# Mutations at the interface of a nanobody and a Luteibacter DUF4156 protein

The nanobody covers a helical stretch of its target, a DUF4156 domain-containing protein from Luteibacter, together with the adjoining loops and strands. This surface mixes nonpolar side chains, charged groups and exposed backbone. All structures and changes in binding described here are computed, and none has been confirmed by measurement.

Target sequence: MRTLWVSAVAWLPLAAAAQWSSFDARDHQVVDPFAVSACSDAASQEVRSRMPSAGSVKVTRADGSVAGESRVDVSGDGSFAGAGGQAQTFTFRCSYDTKARTTSGVTVLL

Starting nanobody: DVQLVESGGGLVQPGGSLRLSCAASESIFSSDIMAWYRQGPGEQRELVAVIYSGDLTNYADSVKGRFTISRDNAKNMVYLLMSNLRPEDTAVYYCNRYGSDPWGQGTQVTVSS

Co-folded model of the target and the binder:
Amino acid sequence: MRTLWVSAVAWLPLAAAAQWSSFDARDHQVVDPFAVSACSDAASQEVRSRMPSAGSVKVTRADGSVAGESRVDVSGDGSFAGAGGQAQTFTFRCSYDTKARTTSGVTVLL
Amino acid sequence: DVQLVESGGGLVQPGGSLRLSCAASESIFSSDIMAWYRQGPGEQRELVAVIYSGDLTNYADSVKGRFTISRDNAKNMVYLLMSNLRPEDTAVYYCNRYGSDPWGQGTQVTVSS
């Protein structure tokens, strides 16, 4: 009769360390609302600069998405009153640095 | 067109408080962005406070901790509670959605001893 006892040394300290990654709030990065407002302002200014006769410049939609640790990308649409008062539309894109609080890469398509 | 009407400004001493109100002619506050801007004498208009979908807020560094933006969607109202006012807060205050034309007349805030 051979009595065999086997000590199963289960090393699961790394996995069993209860990696509570589900408590990590990293995926809860929210759009800094300054990005949306600042980019909308910058787009409106760009329309006025390119179209000095433009009236009633309006942004009608602007959406931001987190694009980096301190970057939000913004895109949107708008309209303005062209020469003769006819409504014309534009789209825009812009980036916002949430630490420097500055816009960059403002692009308007008329 | 939606009209935005600012009110609640006035003359106040340094350290005082005011609550500004922004009334909309239509229900435009549901899930949209609303912002307060200000323009001091001889200055460009600056963004002061923003409230975004889900009550996300942010503030200019110069007012953070002193100003609070809020909204009441049932009343189509946006507010700016200003406390511990300073002379440099003297400006005409405007509410606007995207910085879009047209702008309202604004409400004057004057902080002076």

Numbering is sequential along each chain and follows no antibody scheme. Each trial mutates the binder and is compared with the working design, the best one up to that point.

## Trial 1: serine 100 to methionine

Ser100, in CDR3, lies against target Lys58 and hydrogen-bonds to the backbone of target Val59. Methionine is predicted to weaken binding. It makes no stable contact and the pose changes, probably because a long side chain without a hydroxyl cannot replace that bond.

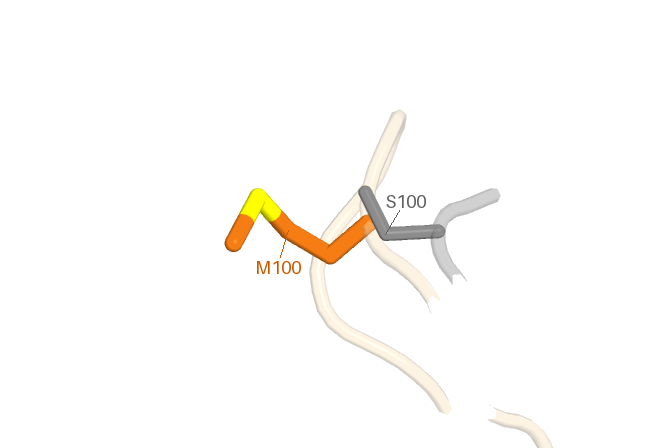
Serine 100 to methionine, with the old binder overlaid on the new pose: old side chain gray, new orange, and target residues blue in close-ups, though none is near enough here. Only one of the repeated predictions is pictured each time, with dashes for its possible hydrogen bonds; a bond that most other predictions lack is treated as absent in the text.

## Trial 2: asparagine 58 to glycine, glycine 99 to arginine

Asn58, in CDR2, hydrogen-bonds to target Asp32 and touches Pro33 and Phe34, while Gly99, in CDR3, grazes target Asp41 and Ser44. The pair is computed to be highly unfavorable. No reliable pose emerges, and either the lost amide or arginine's bulk beside the helix could be responsible.

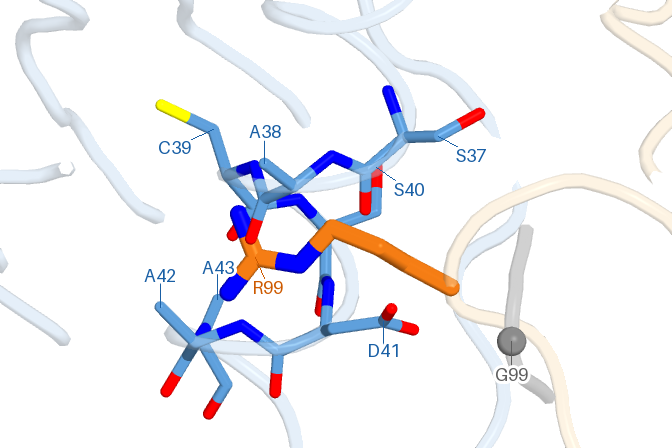
Glycine 99 to arginine, overlaid on the earlier pose beside target Ser37 to Ala43.

## Trial 3: tyrosine 98 to phenylalanine

Tyr98, in CDR3, rests against target Val36, Ser40, Val59, Arg61 and Ala62. Predicted binding is essentially unchanged, and tyrosine stays. Phenylalanine keeps every partner except Arg61, suggesting that the hydroxyl contributes little.

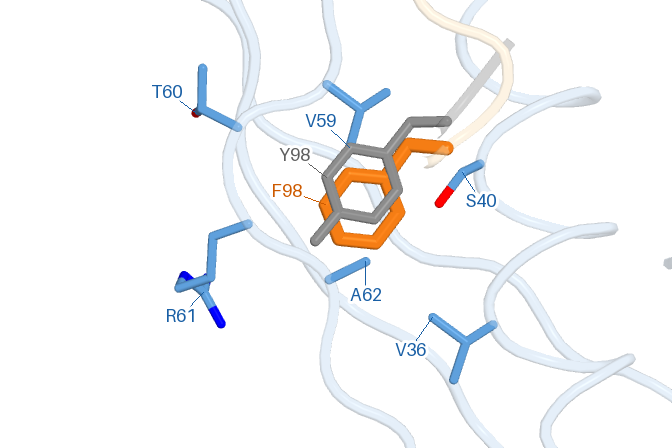
Tyrosine 98 to phenylalanine, near target Val36, Ser40 and Val59 to Ala62.

## Trial 4: leucine 56 to valine

Leu56, in CDR2, touches target Val30. The mutation is neutral by the score and is not kept. Valine reaches both Val30 and Pro33, so a smaller nonpolar group appears to serve equally well.

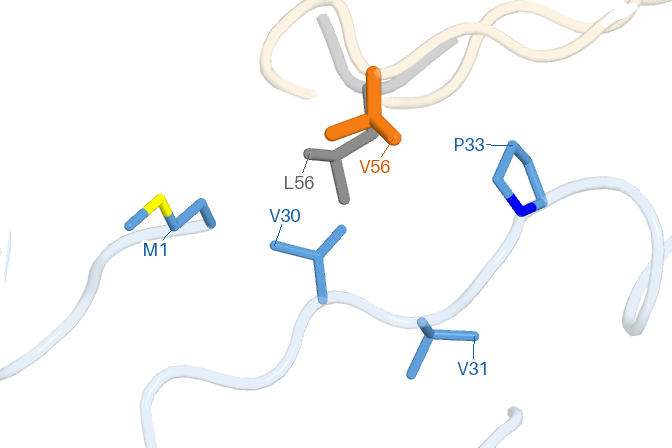
Leucine 56 to valine, near target Val30, Val31 and Pro33.

## Trial 5: leucine 56 to tryptophan, asparagine 58 to histidine

Leu56 meets target Val30, and Asn58 meets target Asp32, Pro33 and Phe34. Together the mutations are predicted to impair binding severely. The model finds no dependable placement; two larger rings may crowd this patch, but their effects cannot be separated.

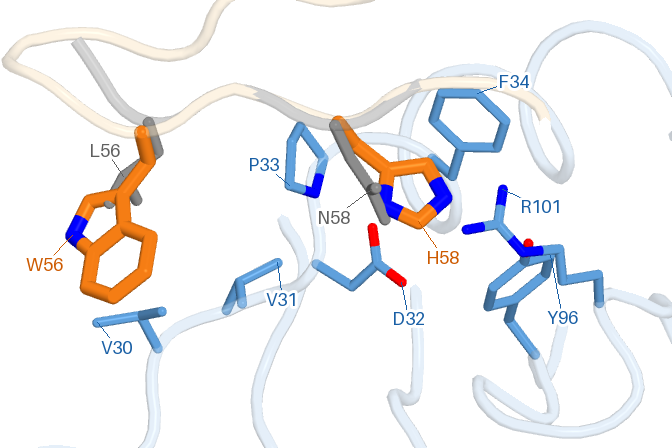
Tryptophan 56 and histidine 58, overlaid on the earlier pose near target Val30 to Phe34 and Arg101.

## Trial 6: asparagine 58 to glutamate

Asn58, the hydrogen-bond partner of target Asp32, now changes alone. Glutamate is far inferior by the score. With no trustworthy pose, the cause is uncertain, though the longer side chain may fit poorly or place its charge badly.

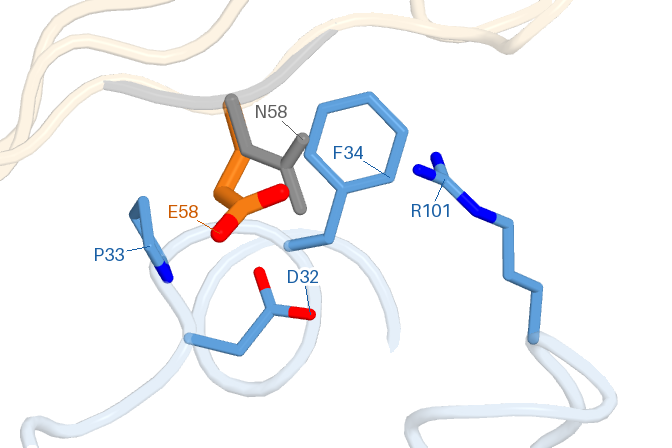
Asparagine 58 to glutamate, overlaid on the earlier pose near target Asp32, Pro33, Phe34 and Arg101.

## Trial 7: tyrosine 52 to threonine, leucine 56 to methionine

In CDR2, Tyr52 covers target Val31 and Pro33, and Leu56 touches target Val30. The pair is predicted to strengthen binding and enters the working design.

Thr52 keeps Pro33, and Met56 spans Val30 and Pro33. Binder Asn58 loses Pro33, but binder Ile33 gains it, Leu47 reaches target Ala38, and the Gly99 backbone bonds to target Arg48. A smaller residue beside a flexible one may let the surfaces settle closer, although neither mutation can be credited alone.

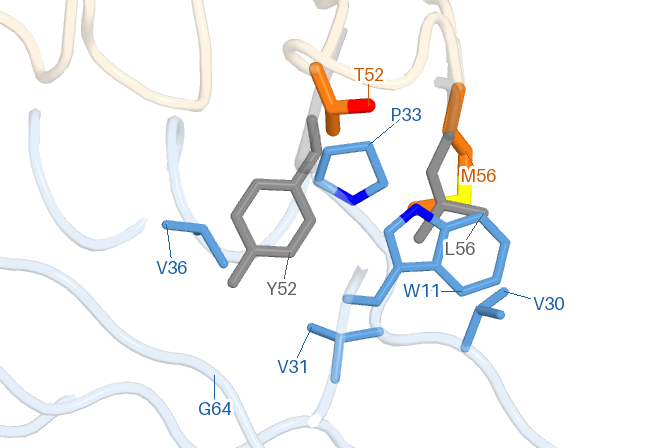
Threonine 52 and methionine 56, near target Val30, Val31, Pro33 and Val36.

## Trial 8: asparagine 58 to aspartate

Asn58 still hydrogen-bonds to target Asp32 and touches Phe34. Aspartate is predicted to improve binding and is carried forward. It keeps Phe34 and forms a salt bridge with target Arg101, while binder Ile33 and Thr52 gain target Val30. The bridge apparently outweighs repulsion from Asp32. Given the result with glutamate, length seems to matter as well as charge.

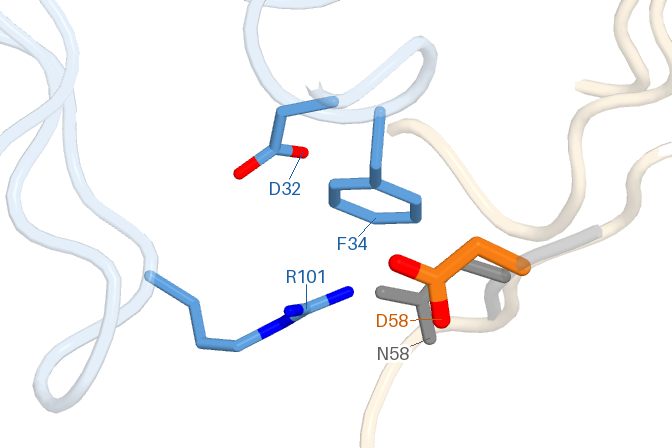
Asparagine 58 to aspartate, with target Asp32, Phe34 and Arg101.

## Trial 9: valine 50 to isoleucine, glycine 99 to valine

Val50, in CDR2, sits against target Pro33 and Phe34, and Gly99 skims target Asp41, Ser44 and Arg48. The combination is predicted to weaken binding sharply. No convincing complex forms. Both mutations add volume, so either could obstruct a close fit.

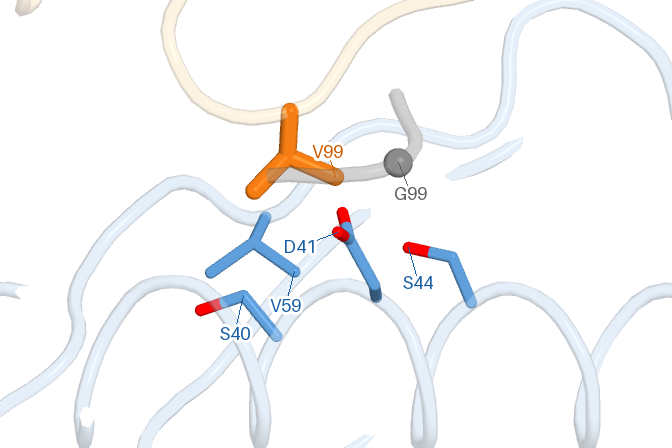
Glycine 99 to valine, near target Ser40, Asp41, Ser44 and Val59.

## Trial 10: glycine 99 to proline

Gly99 lies along the target helix, its backbone bonded to Arg48. Proline is computed to be strongly unfavorable. The pose becomes unreliable. As with arginine and valine, there may be no room for a side chain, or CDR3 may need glycine's backbone freedom.

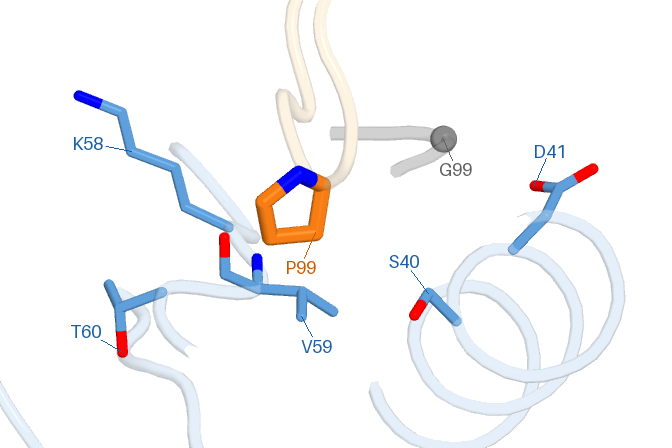
Glycine 99 to proline, overlaid on the earlier pose near target Ser40, Asp41 and Lys58 to Thr60.

## Trial 11: tyrosine 98 to aspartate

In the working design, Tyr98 contacts target Ser40 and Val59 and shares a backbone hydrogen bond with Asp41. The mutant is much inferior by the score. Asp98 retains only Val59, and binder Ala60 loses target Phe34. A carboxylate probably suits neither this partly nonpolar site nor the nearby Asp41.

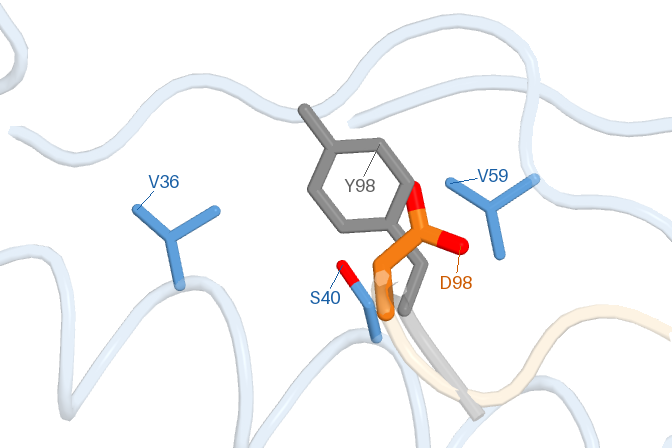
Tyrosine 98 to aspartate, near target Val36, Ser40 and Val59.

## Trial 12: tyrosine 59 to methionine, tyrosine 98 to aspartate

Tyr59, in CDR2, bonds through its backbone to target Arg101, and Tyr98 contacts target Ser40, Asp41 and Val59. These mutations are predicted to impair binding greatly. Both new residues make only glancing contacts. Asp98 was already costly alone, so the effect of Met59 is unresolved.

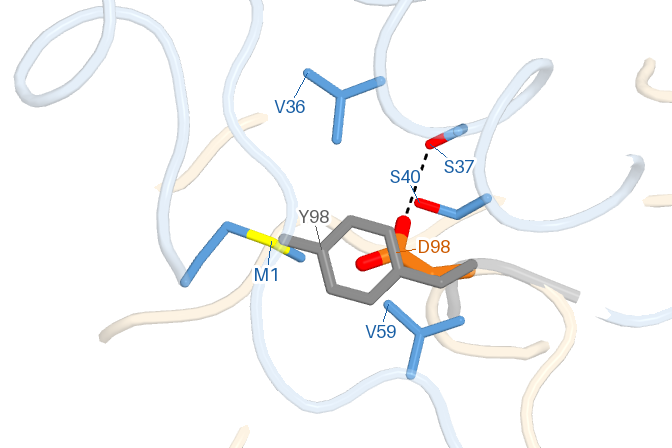
Tyrosine 98 to aspartate in the double mutant, near target Val36, Ser37, Ser40 and Val59.

## Trial 13: aspartate 58 to isoleucine, aspartate 101 to glutamate

Asp58 pairs with target Arg101. Binder Asp101, in CDR3, pairs with target Arg48 and hydrogen-bonds to the backbone of target Ser56 and Val57. The double mutation is computed to be very unfavorable. No pose is well supported, plausibly because one charge is removed and the other displaced.

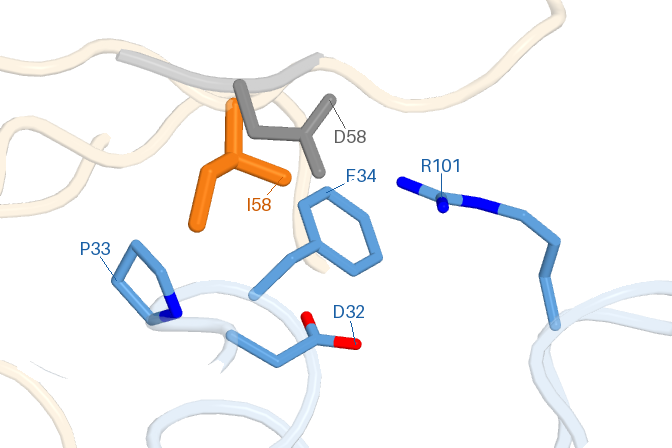
Aspartate 58 to isoleucine, overlaid on the earlier pose near target Asp32, Pro33, Phe34 and Arg101.

## Trial 14: threonine 52 to glutamate, aspartate 58 to glutamate

Thr52 touches target Val30 and Pro33, while Asp58 touches target Phe34 and pairs with Arg101. Binding is predicted to weaken greatly. Glu58 preserves the salt bridge, but Glu52 loses Val30, and binder Ile33 loses both Val30 and Pro33. The longer acids may disturb this nonpolar packing, though their separate contributions are unknown.

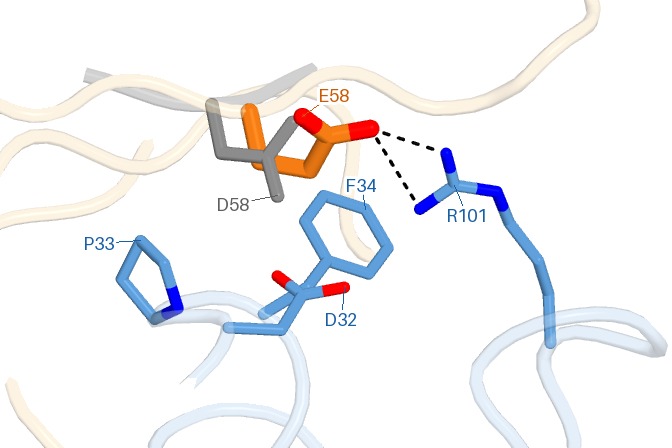
Aspartate 58 to glutamate, with target Asp32, Pro33, Phe34 and Arg101.

## Trial 15: isoleucine 33 to leucine

Ile33, in CDR1, nestles against target Val30, Pro33 and Val36. Leucine is predicted to impair binding substantially. It loses Val30, and binder Asp101 loses its bond to target Ser56. Isoleucine's branching may fit better, but these small differences do not fully explain so large an effect.

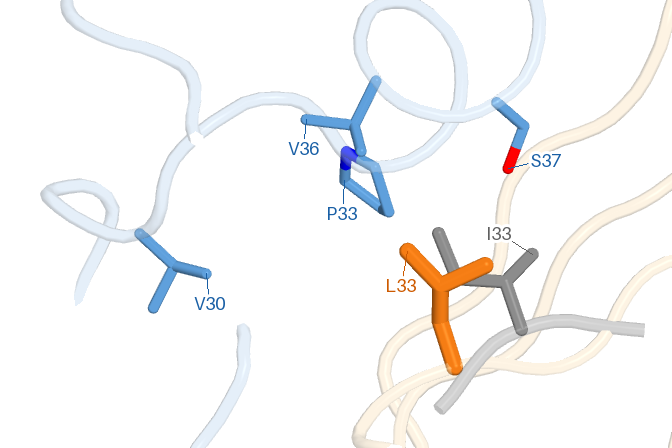
Isoleucine 33 to leucine, near target Val30, Pro33, Val36 and Ser37.

## Trial 16: aspartate 101 to phenylalanine

Binder Asp101 links target Arg48 with the backbone of Ser56 and Val57. Phenylalanine proves far inferior by the score. It yields no credible pose, probably because a bulky ring can supply neither the salt bridge nor the side-chain hydrogen bonds.

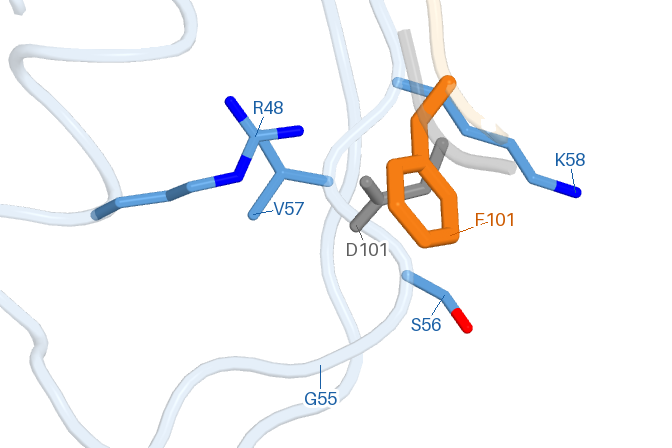
Aspartate 101 to phenylalanine, overlaid on the earlier pose near target Arg48 and Gly55 to Lys58.

## Trial 17: tyrosine 98 to leucine

Tyr98 lies against target Ser40 and Val59, with a backbone bond to Asp41. Leucine is predicted to strengthen binding and joins the working design. It keeps Ser40 and Val59 but not the Asp41 bond. Binder Arg97 gains a hydrogen bond to the backbone of target Val59, and the Gly99 backbone gains one to target Ser44. Leucine may fill the site while letting CDR3 sit closer than a ring allows.

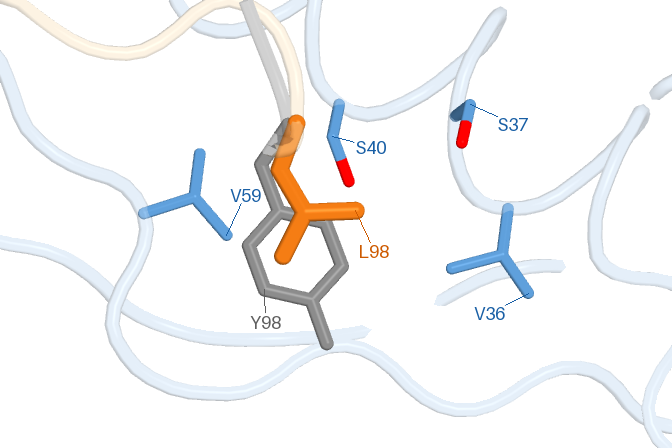
Tyrosine 98 to leucine, near target Val36, Ser37, Ser40 and Val59.

## Trial 18: tyrosine 59 to valine, leucine 98 to valine

The Tyr59 backbone bonds to target Arg101, and Leu98 contacts target Ser40 and Val59. The pair is computed to be strongly unfavorable. The pose shifts: binder Val59 only brushes Arg101, Val98 moves to target Ser37, and binder Arg45 loses its salt bridge with target Asp41. Valine may be too short at position 98, but either mutation could drive the shift.

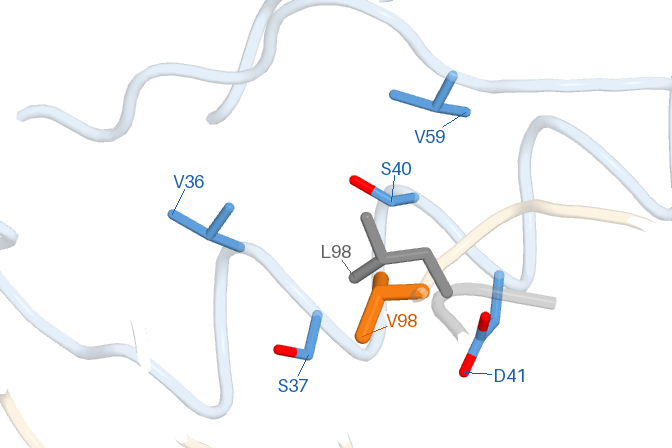
Leucine 98 to valine, near target Val36, Ser37, Ser40, Asp41 and Val59.

## The final design

The best design carries tyrosine 52 to threonine, leucine 56 to methionine, asparagine 58 to aspartate and tyrosine 98 to leucine. It is far superior to the start by the score, and its interface is modelled with confidence.

Final nanobody: DVQLVESGGGLVQPGGSLRLSCAASESIFSSDIMAWYRQGPGEQRELVAVITSGDMTDYADSVKGRFTISRDNAKNMVYLLMSNLRPEDTAVYYCNRLGSDPWGQGTQVTVSS

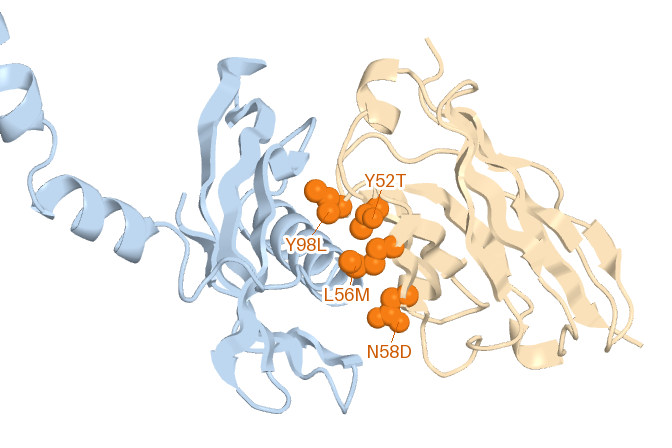
The final complex, with the target pale blue, the binder pale orange and the mutated side chains as orange spheres.

## What the target wants from a binder

The predictions favor compact, mostly nonpolar side chains around target Pro33, Phe34 and Val36, supplied by binder Ile33, Leu47, Val50 and the Thr52–Met56 pair. Against target Ser40 and Val59, they favor leucine at binder position 98, with aromatic rings tolerated.

Short acids suit the target's arginines: binder Asp58 and framework Asp61 meet target Arg101, and binder Asp101 meets target Arg48 and the neighboring backbone. Framework Arg45 pairs with target Asp41. In CDR3, the predictions favor glycine at 99, close to the helix, and serine at 100, bonded to the target strand.

The mutations to avoid, by these predictions, are leucine at binder position 33, glutamate at 58, aspartate at 98, methionine at 100 and phenylalanine at 101. Replacing Gly99 also looks costly, as may replacing Tyr59, although that residue is only ever changed alongside another.